Scientist: What is the target?

Colleague: A DUF222 domain-containing protein from Nocardia mangyaensis, possibly just one domain of it. The binder is a nanobody.

Scientist: Here are the starting sequences.

Target: MLRSAPEQHAATVAGQLRLGSGFATAERPDIIERLSSLDNALAAFLSDAVELELSMKDRDRPGQATTLQCWLTGWPRLVSTSSHQALTASLVEVRDDLRRQLDDVKSRNAPQRNRQTL

Nanobody: QVQLQESGGGLVQAGDSLRLSCTTSGSVSSILVVGWFRQAPGEEREFGASISRVGLINYADSVKGRFTISRDNAKNTVYLQMNSLKAEDTAVYYCAAIGKGASRRSQKYDYWGQGTQVTVSS

In silico complex, binder last:
Amino acid sequence: MLRSAPEQHAATVAGQLRLGSGFATAERPDIIERLSSLDNALAAFLSDAVELELSMKDRDRPGQATTLQCWLTGWPRLVSTSSHQALTASLVEVRDDLRRQLDDVKSRNAPQRNRQTL
Amino acid sequence: QVQLQESGGGLVQAGDSLRLSCTTSGSVSSILVVGWFRQAPGEEREFGASISRVGLINYADSVKGRFTISRDNAKNTVYLQMNSLKAEDTAVYYCAAIGKGASRRSQKYDYWGQGTQVTVSS
Repeated sequence: MLRSAPEQHAATVAGQLRLGSGFATAERPDIIERLSSLDNALAAFLSDAVELELSMKDRDRPGQATTLQCWLTGWPRLVSTSSHQALTASLVEVRDDLRRQLDDVKSRNAPQRNRQTL
Repeated sequence: QVQLQESGGGLVQAGDSLRLSCTTSGSVSSILVVGWFRQAPGEEREFGASISRVGLINYADSVKGRFTISRDNAKNTVYLQMNSLKAEDTAVYYCAAIGKGASRRSQKYDYWGQGTQVTVSS
């Protein structure tokens, strides 16, 4: 049997997502599928350094709020929220907002060759 | 355990450049983030810059554009290139690290070097 040190694996929604209040454990597969396009943005990060948490306040009531949080170890927490009443629309909104924030984080680290032309 | 050792500090003139080195040893494969902090006399320790294992880099606004962090994995060394130094950059510079044992949510550095003095005269 092979034994190895902890390996460096890319982050995925399936590996990193925790469900908080407002969601049942049985919903996890459907939620992972709906958020799965985030895998492309998460691929640049290590699974050991990423946590996602999805929660919902006042589900199916006025004031319903969906929150998707992302921790990147050593980095300020990323937060996306949606006030859509429709669950699917709220998941799409927080997914796309977090993707944009992750892309921004990655571009802050990209070489800025146009700005550093010598 | 992870050990960190800074080097490259010294006395320089305003406008000069200086490169600090942070050599890591011990359980190096467990390091997720290496950061540089600084502390001037009578002030709180201040974040300067960090680099993750995958190359994600963060700079404090106060040093952005003047300081560059980089990594040489073959030498287990993280560098801080400091350009256009100013008197207010005078501080003890610390290298620090976050390891895999920390929570994924953590922004707290668990391992610290002894520090290297940088003094910028005007």

Where is the site?

Colleague: Mainly on the target's loops: the N-terminus and the stretches around Asp48 and Trp75, with neighboring strands and helices. Numbering runs sequentially along each chain, not by an antibody scheme. All structures and binding effects here are computed, and none has been tested experimentally.

Scientist: Take the starting nanobody as our template, with tyrosine in place of Ser29, glutamate in place of Val54 and phenylalanine in place of Leu56. Would I regret ordering that?

Colleague: Ser29, in CDR1, has no steady contact. In CDR2, Val54 touches target Leu46, and Leu56 touches Trp75, Val105 and Asn109. No, predicted binding improves, and this becomes the template. The pose shifts: Tyr29 reaches target Arg3, Glu54 meets Phe45 and hydrogen-bonds to Leu46's backbone, and Phe56 trades Trp75 for Ala44, Phe45 and Lys106. Binder Arg53 replaces Lys100 as a salt-bridge partner of target Asp48. Added packing and the hydrogen bond may both help, but their shares are unclear.

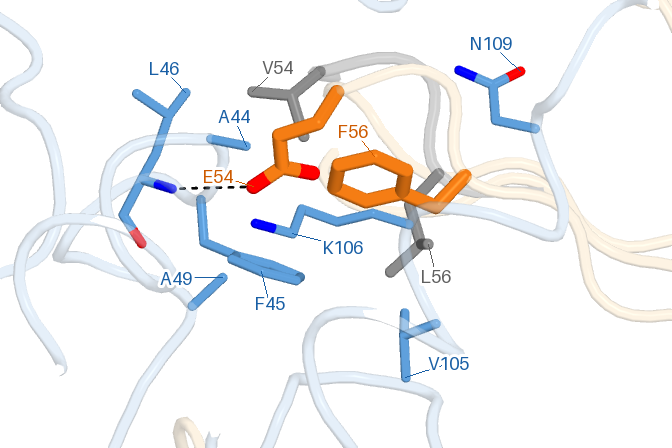
Phenylalanine in place of Leu56 and glutamate in place of Val54 near target Phe45, Leu46 and Val105, with old side chains gray, new ones orange and target residues blue. Only one of the repeated predictions is pictured each time, with dashes for its possible hydrogen bonds; the description keeps to bonds found in a majority of the models.

Scientist: How do phenylalanine in place of Tyr29 and lysine in place of Arg104 affect recognition?

Colleague: Tyr29 rests on target Arg3. Arg104, in CDR3, lies along target Asp48 to Glu51 and hydrogen-bonds with the backbones of Ser47, Val50 and Thr73. Predicted recognition suffers badly. Phe29 only grazes the target, and Lys104 loses the Val50 and Thr73 bonds. Lysine keeps the charge but probably cannot replace arginine's branched array of hydrogen-bond donors.

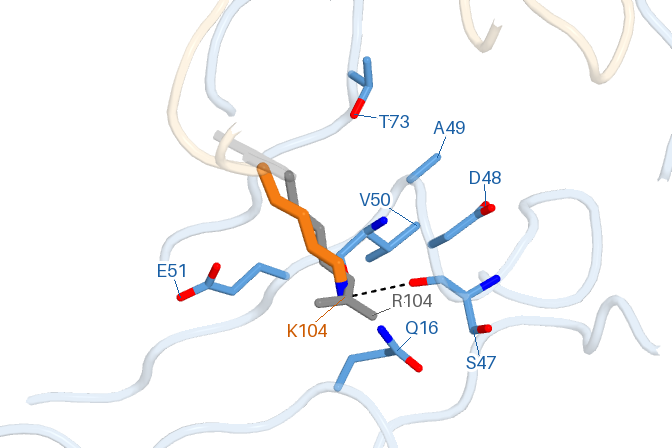
Lysine in place of Arg104, beside target Ser47, Asp48, Val50 and Thr73.

Scientist: Gain, loss or no change from tryptophan in place of Tyr29, leucine in place of Ile51 and glutamate in place of Phe56?

Colleague: Tyr29 touches target Arg3, Ile51 in CDR2 touches Leu2, and Phe56 covers the patch around Phe45 and Val105. A large predicted loss, with no reliable placement of the nanobody. Putting a charge on that largely nonpolar patch is a plausible cause.

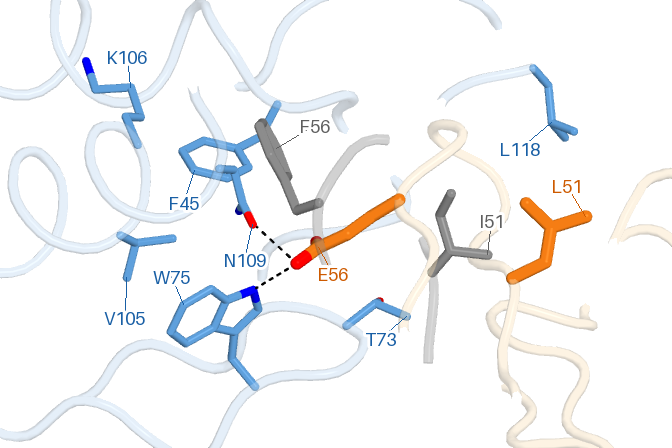
Glutamate in place of Phe56 and leucine in place of Ile51, with target Phe45, Trp75 and Val105.

Scientist: In which direction do isoleucine in place of Val28 and threonine in place of Ile98 push binding?

Colleague: Val28, in CDR1, meets target Met1, and Ile98, in CDR3, meets Thr73. Sharply downward in the prediction, leaving no trustworthy pose. Threonine is smaller and more polar, so it may weaken the packing against Thr73.

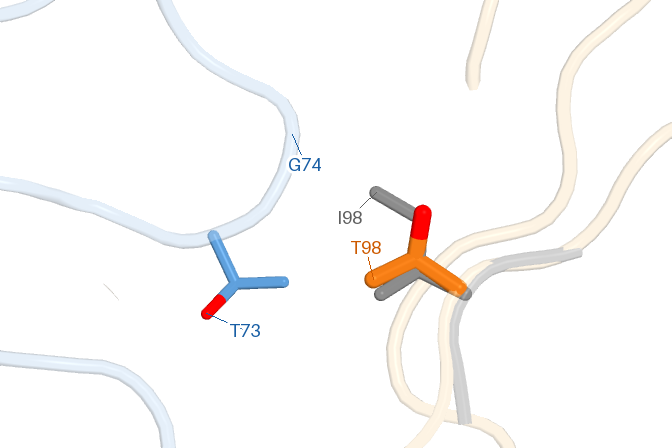
Threonine in place of Ile98, near target Thr73 and Gly74.

Scientist: Would I regret ordering glutamate in place of Arg105 with asparagine in place of Gln107?

Colleague: In CDR3, Arg105 forms salt bridges with target Glu51 and Glu53 and leans on Trp71, while Gln107 touches Trp75. Probably; predicted binding is far worse, and the pose is uncertain. Reversing the charge likely turns attraction to those glutamates into repulsion.

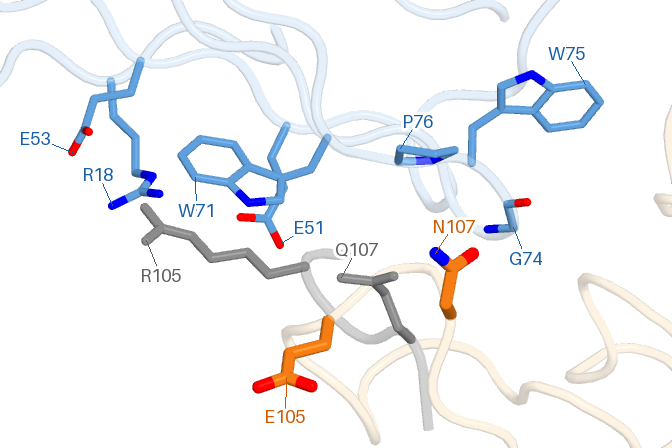
Glutamate in place of Arg105 and asparagine in place of Gln107, near target Glu51, Glu53 and Trp75.

Scientist: Help me understand recognition with serine in place of Tyr29, aspartate in place of Glu54 and leucine in place of Phe56.

Colleague: The old residues touch target Arg3, the Phe45–Leu46 stretch and the Val105 patch, respectively. Modeled recognition suffers greatly. The pose shifts, Ser29 has no lasting contact, and Leu56 retreats to Trp75 and Val105. Asp54 keeps the backbone bond, but binder Arg53 loses its salt bridge to target Asp48, which Lys100 and Arg104 take up. Shrinking all three side chains may give up too much packing.

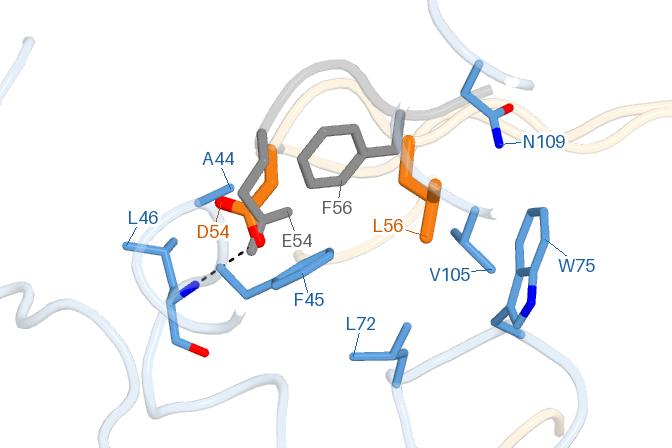
Leucine in place of Phe56 and aspartate in place of Glu54, near target Phe45, Leu46 and Trp75.

Scientist: Gain, loss or no change from tryptophan in place of Phe56, histidine in place of Arg104 and lysine in place of Gln107?

Colleague: Phe56 covers the target's Val105 patch, Arg104 grips the Asp48 loop, and Gln107 touches Trp75. A heavy predicted loss, without a dependable pose. Histidine lacks arginine's reach and is mostly neutral, making it a suspect, though the other mutations could contribute.

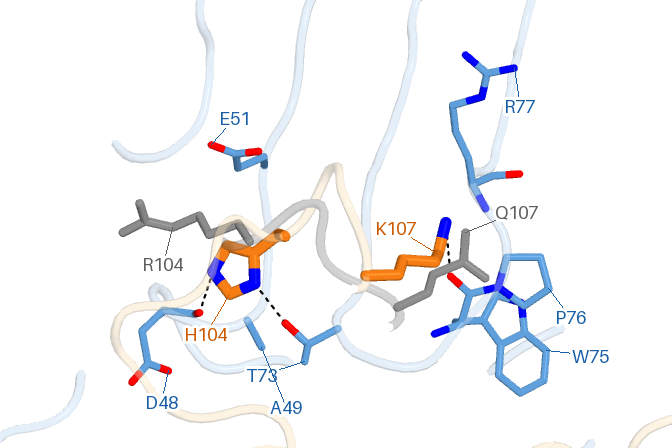
Histidine in place of Arg104 and lysine in place of Gln107, near target Asp48, Glu51 and Trp75.

Scientist: Which way do isoleucine in place of Val28 and arginine in place of Gln107 push binding?

Colleague: Val28 touches target Met1, and Gln107 touches Trp75. Upward, as predicted, and this mutant becomes the template. Ile28 has no steady contact, while Arg107 spreads across target Gly74, Trp75 and Pro76. Its long chain and flat charged tip plausibly suit that ring-rich surface. Isoleucine at 28 is tolerated here, which casts more suspicion on Thr98 in the earlier pairing.

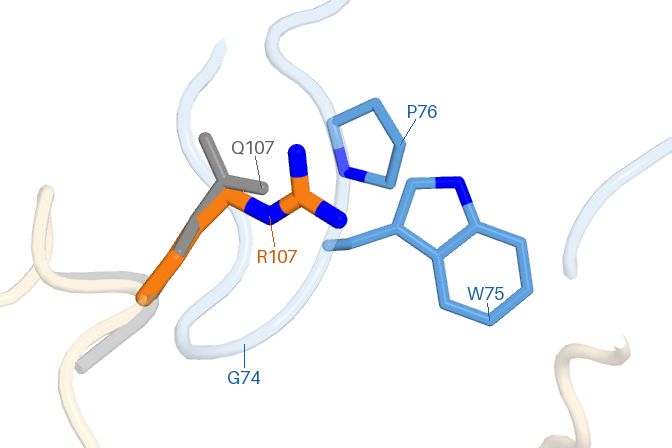
Arginine in place of Gln107, beside target Gly74, Trp75 and Pro76.

Scientist: Would I regret tryptophan in place of Tyr29, threonine in place of Val33 and threonine in place of Ile57?

Colleague: Tyr29 now touches target Ser4, Val33 in CDR1 grazes Thr73 and Gly74, and Ile57 in CDR2 bonds backbone to backbone with Arg108. Probably; predicted binding gets worse. Trp29 moves to target Ala5 and Pro6, and both threonines make only glancing contact. The Arg108 bond goes, as does Phe56's contact with target Val105, suggesting a looser CDR2.

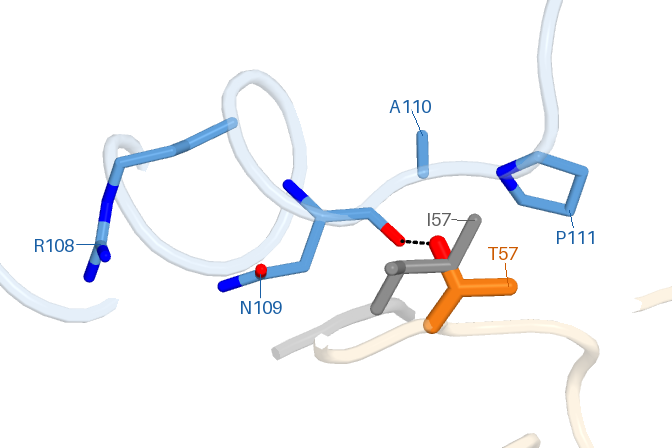
Threonine in place of Ile57, near target Arg108 and Asn109.

Scientist: What happens to recognition with lysine in place of Arg53 and phenylalanine in place of Ile57?

Colleague: Arg53 touches target Leu46 and pairs with Asp48; Ile57 has its Arg108 bond. Predicted recognition suffers. The pose shifts, Lys53 keeps Leu46 but loses the salt bridge, and Phe57 switches to target Asn109. Phe56 again leaves Val105. New contacts elsewhere apparently fail to compensate.

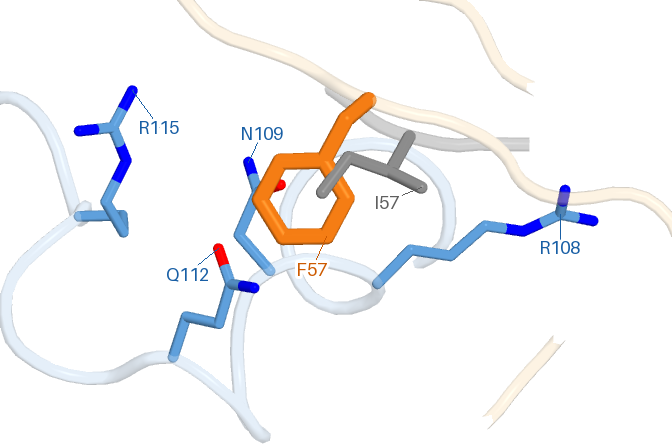
Phenylalanine in place of Ile57, near target Arg108, Asn109 and Gln112.

Scientist: Gain, loss or no change from serine in place of Gly55, threonine in place of Ile57 and lysine in place of Arg105?

Colleague: Gly55, in CDR2, brushes target Asn109, and Ile57 bonds to Arg108. Arg105 bridges target Glu51 and Glu53, close to the like-charged Arg18. A large predicted loss, with no convincing pose. Lysine may span the glutamates less well, or serine may strain a turn that needs glycine.

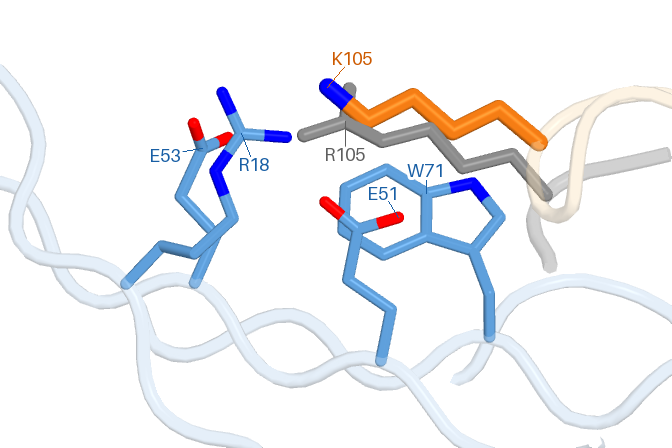
Lysine in place of Arg105, near target Arg18, Glu51, Glu53 and Trp71.

Scientist: Where do tryptophan in place of Ile51 and threonine in place of Ile98 push binding?

Colleague: Ile51 has no steady contact in this template, and Ile98 touches target Thr73. Far downward in the model, and the placement is unreliable. Both mutants carrying Thr98 fare this way, although tryptophan could also be too bulky at 51.

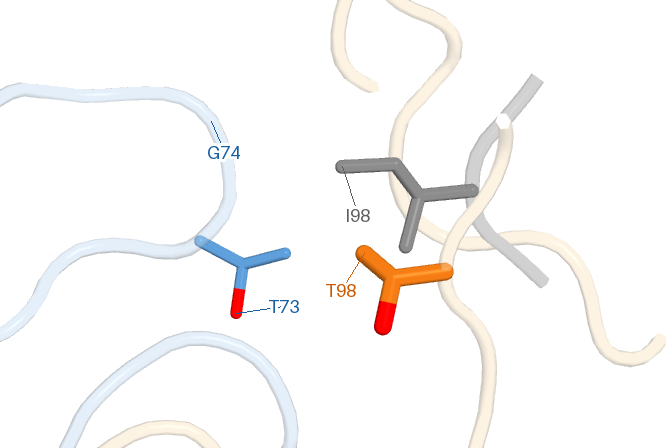
Threonine in place of Ile98, with target Thr73 and Gly74.

Scientist: Is serine in place of Tyr29, with aspartate in place of Glu54 and threonine in place of Ile57, an order I'd regret?

Colleague: Tyr29 touches target Ser4, Glu54 holds Phe45 and Leu46, and Ile57 bonds to Arg108. Probably; predicted binding falls steeply. The pose shifts, Ser29 finds no stable partner, and Asp54 touches Leu46 without the hydrogen bond. Thr57 bonds to target Asn109 instead. Ser29 with Asp54 has now fared badly twice, suggesting that reach matters at one or both positions.

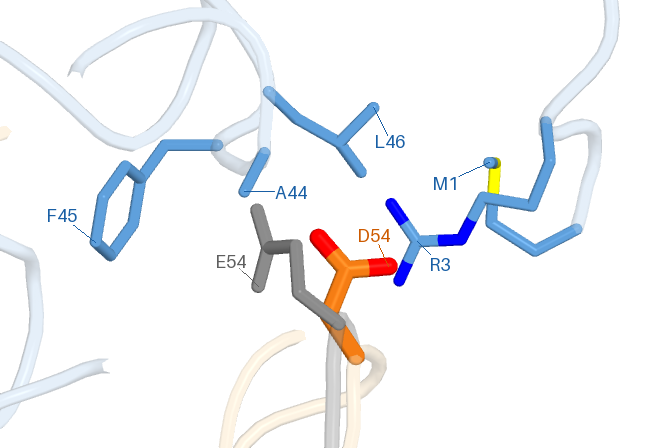
Aspartate in place of Glu54, near target Phe45 and Leu46.

Scientist: How does recognition respond to phenylalanine in place of Ile51 and leucine in place of Phe56?

Colleague: Ile51 lacks a steady partner, and Phe56 touches target Ala44, Phe45, Val105, Lys106 and Asn109. Predicted recognition improves, so this becomes the template. Phe51 reaches target Leu2, and Leu56 nestles among Phe45, Trp75 and Val105. Binder Ile57 loses its Arg108 bond, but Ile31 and Val34 gain target Met1, and framework Asn73 gains Arg3. A closer hold on the target's N-terminus may explain the gain.

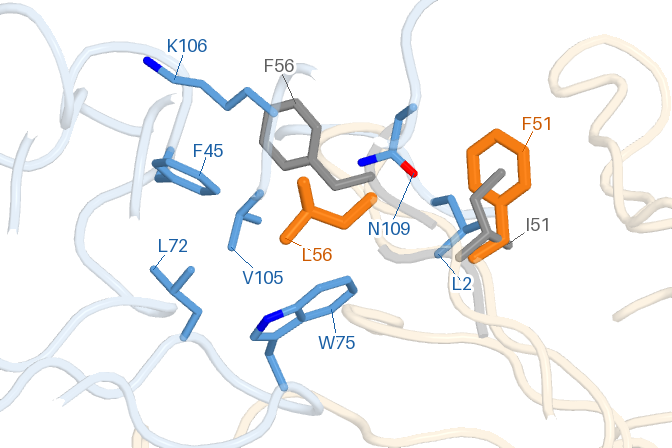
Phenylalanine in place of Ile51 and leucine in place of Phe56, with target Leu2, Phe45, Trp75 and Val105.

Scientist: Gain, loss or no change from tyrosine in place of Ile28 and phenylalanine in place of Leu56?

Colleague: Ile28 now touches target Arg3, and Leu56 sits among Phe45, Trp75 and Val105. A predicted loss. Phe56 regains its broader footprint, but Tyr28 has no steady contact. Binder Ile31 and Val34 lose target Met1, and Leu32 loses Thr73. The cost seems to fall on CDR1, though either mutation could cause it.

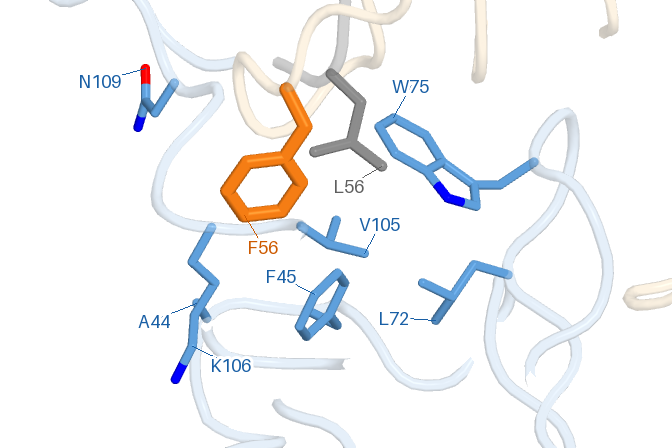
Phenylalanine in place of Leu56, near target Phe45, Trp75 and Val105.

Scientist: In which direction do tyrosines in place of Arg104 and Arg107 push binding?

Colleague: Arg104 holds the target's Asp48 loop and Thr73, while Arg107 covers Gly74 to Pro76. Strongly downward in the prediction, with no credible pose. Stiff, neutral rings probably cannot reproduce those hydrogen bonds or complement the nearby acidic residues.

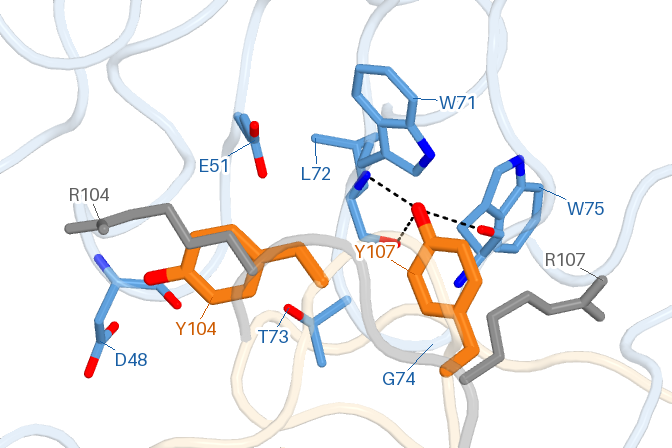
Tyrosines in place of Arg104 and Arg107, near target Asp48, Glu51, Thr73 and Trp75.

Scientist: Would I regret leucine in place of Ile28 with tyrosine in place of Ser106?

Colleague: Ile28 touches target Arg3, and Ser106, in CDR3, bonds backbone to backbone with Gly74. Probably; predicted binding is much worse. Leu28 keeps Arg3, but Tyr106 loses the bond, and binder Ile98 leaves target Thr73. Despite new bonds to target Asp48, the bulky ring likely disrupts CDR3's fit.

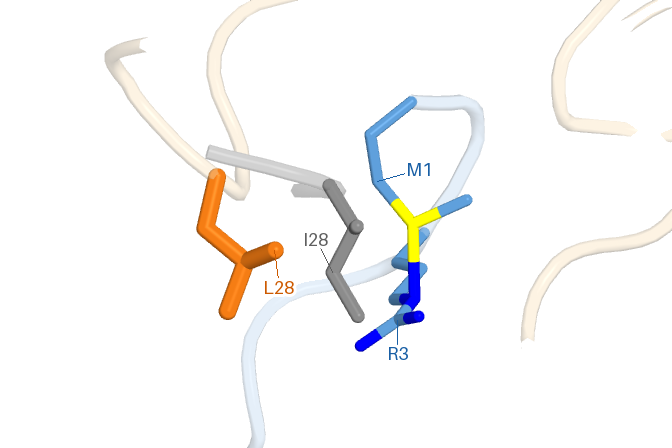
Leucine in place of Ile28, near target Met1 and Arg3.

Scientist: Which design is best overall?

Colleague: The template with Ile28, Tyr29, Phe51, Glu54 and Arg107, and position 56 back at leucine. Its predicted binding is far better than the start's, and its interface is modeled with confidence.

Final sequence: QVQLQESGGGLVQAGDSLRLSCTTSGSIYSILVVGWFRQAPGEEREFGASFSREGLINYADSVKGRFTISRDNAKNTVYLQMNSLKAEDTAVYYCAAIGKGASRRSRKYDYWGQGTQVTVSS

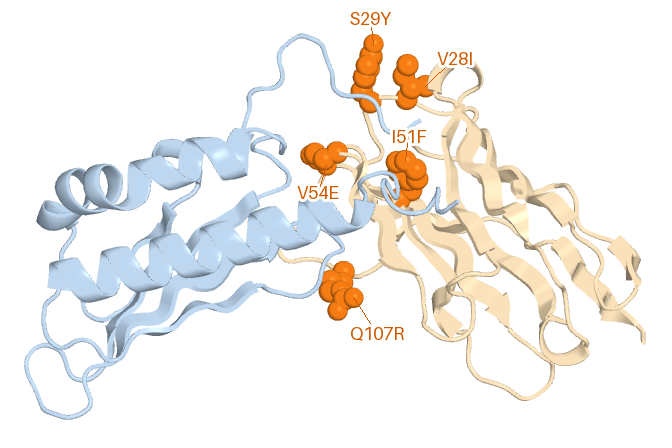
The final complex, with the target pale blue, the binder pale orange and side chains differing from the start as orange spheres.

Scientist: So what does this target want from a binder?

Colleague: The predictions favor arginines in CDR3: Arg104 for the target's backbone around Asp48, Arg105 for Glu51 and Glu53, and Arg107 along Trp75. They also favor a small residue at 106 and nonpolar Ile98 against target Thr73.

In CDR2, they favor Arg53 for target Asp48, Glu54 for Leu46's backbone, and a hydrophobic residue at 56, leucine in the best design. Binder Ile28, Tyr29 and Phe51 hold the target's N-terminus, helped by framework Arg71, Asn73 and Asn76 bonding to its backbone.

They disfavor replacing those arginines, even with lysine, putting threonine at 98, glutamate at 56 or bulk at 106, replacing Ile57, and shortening 29 and 54 together. Every mutant combines mutations, so these preferences for individual positions remain inferences.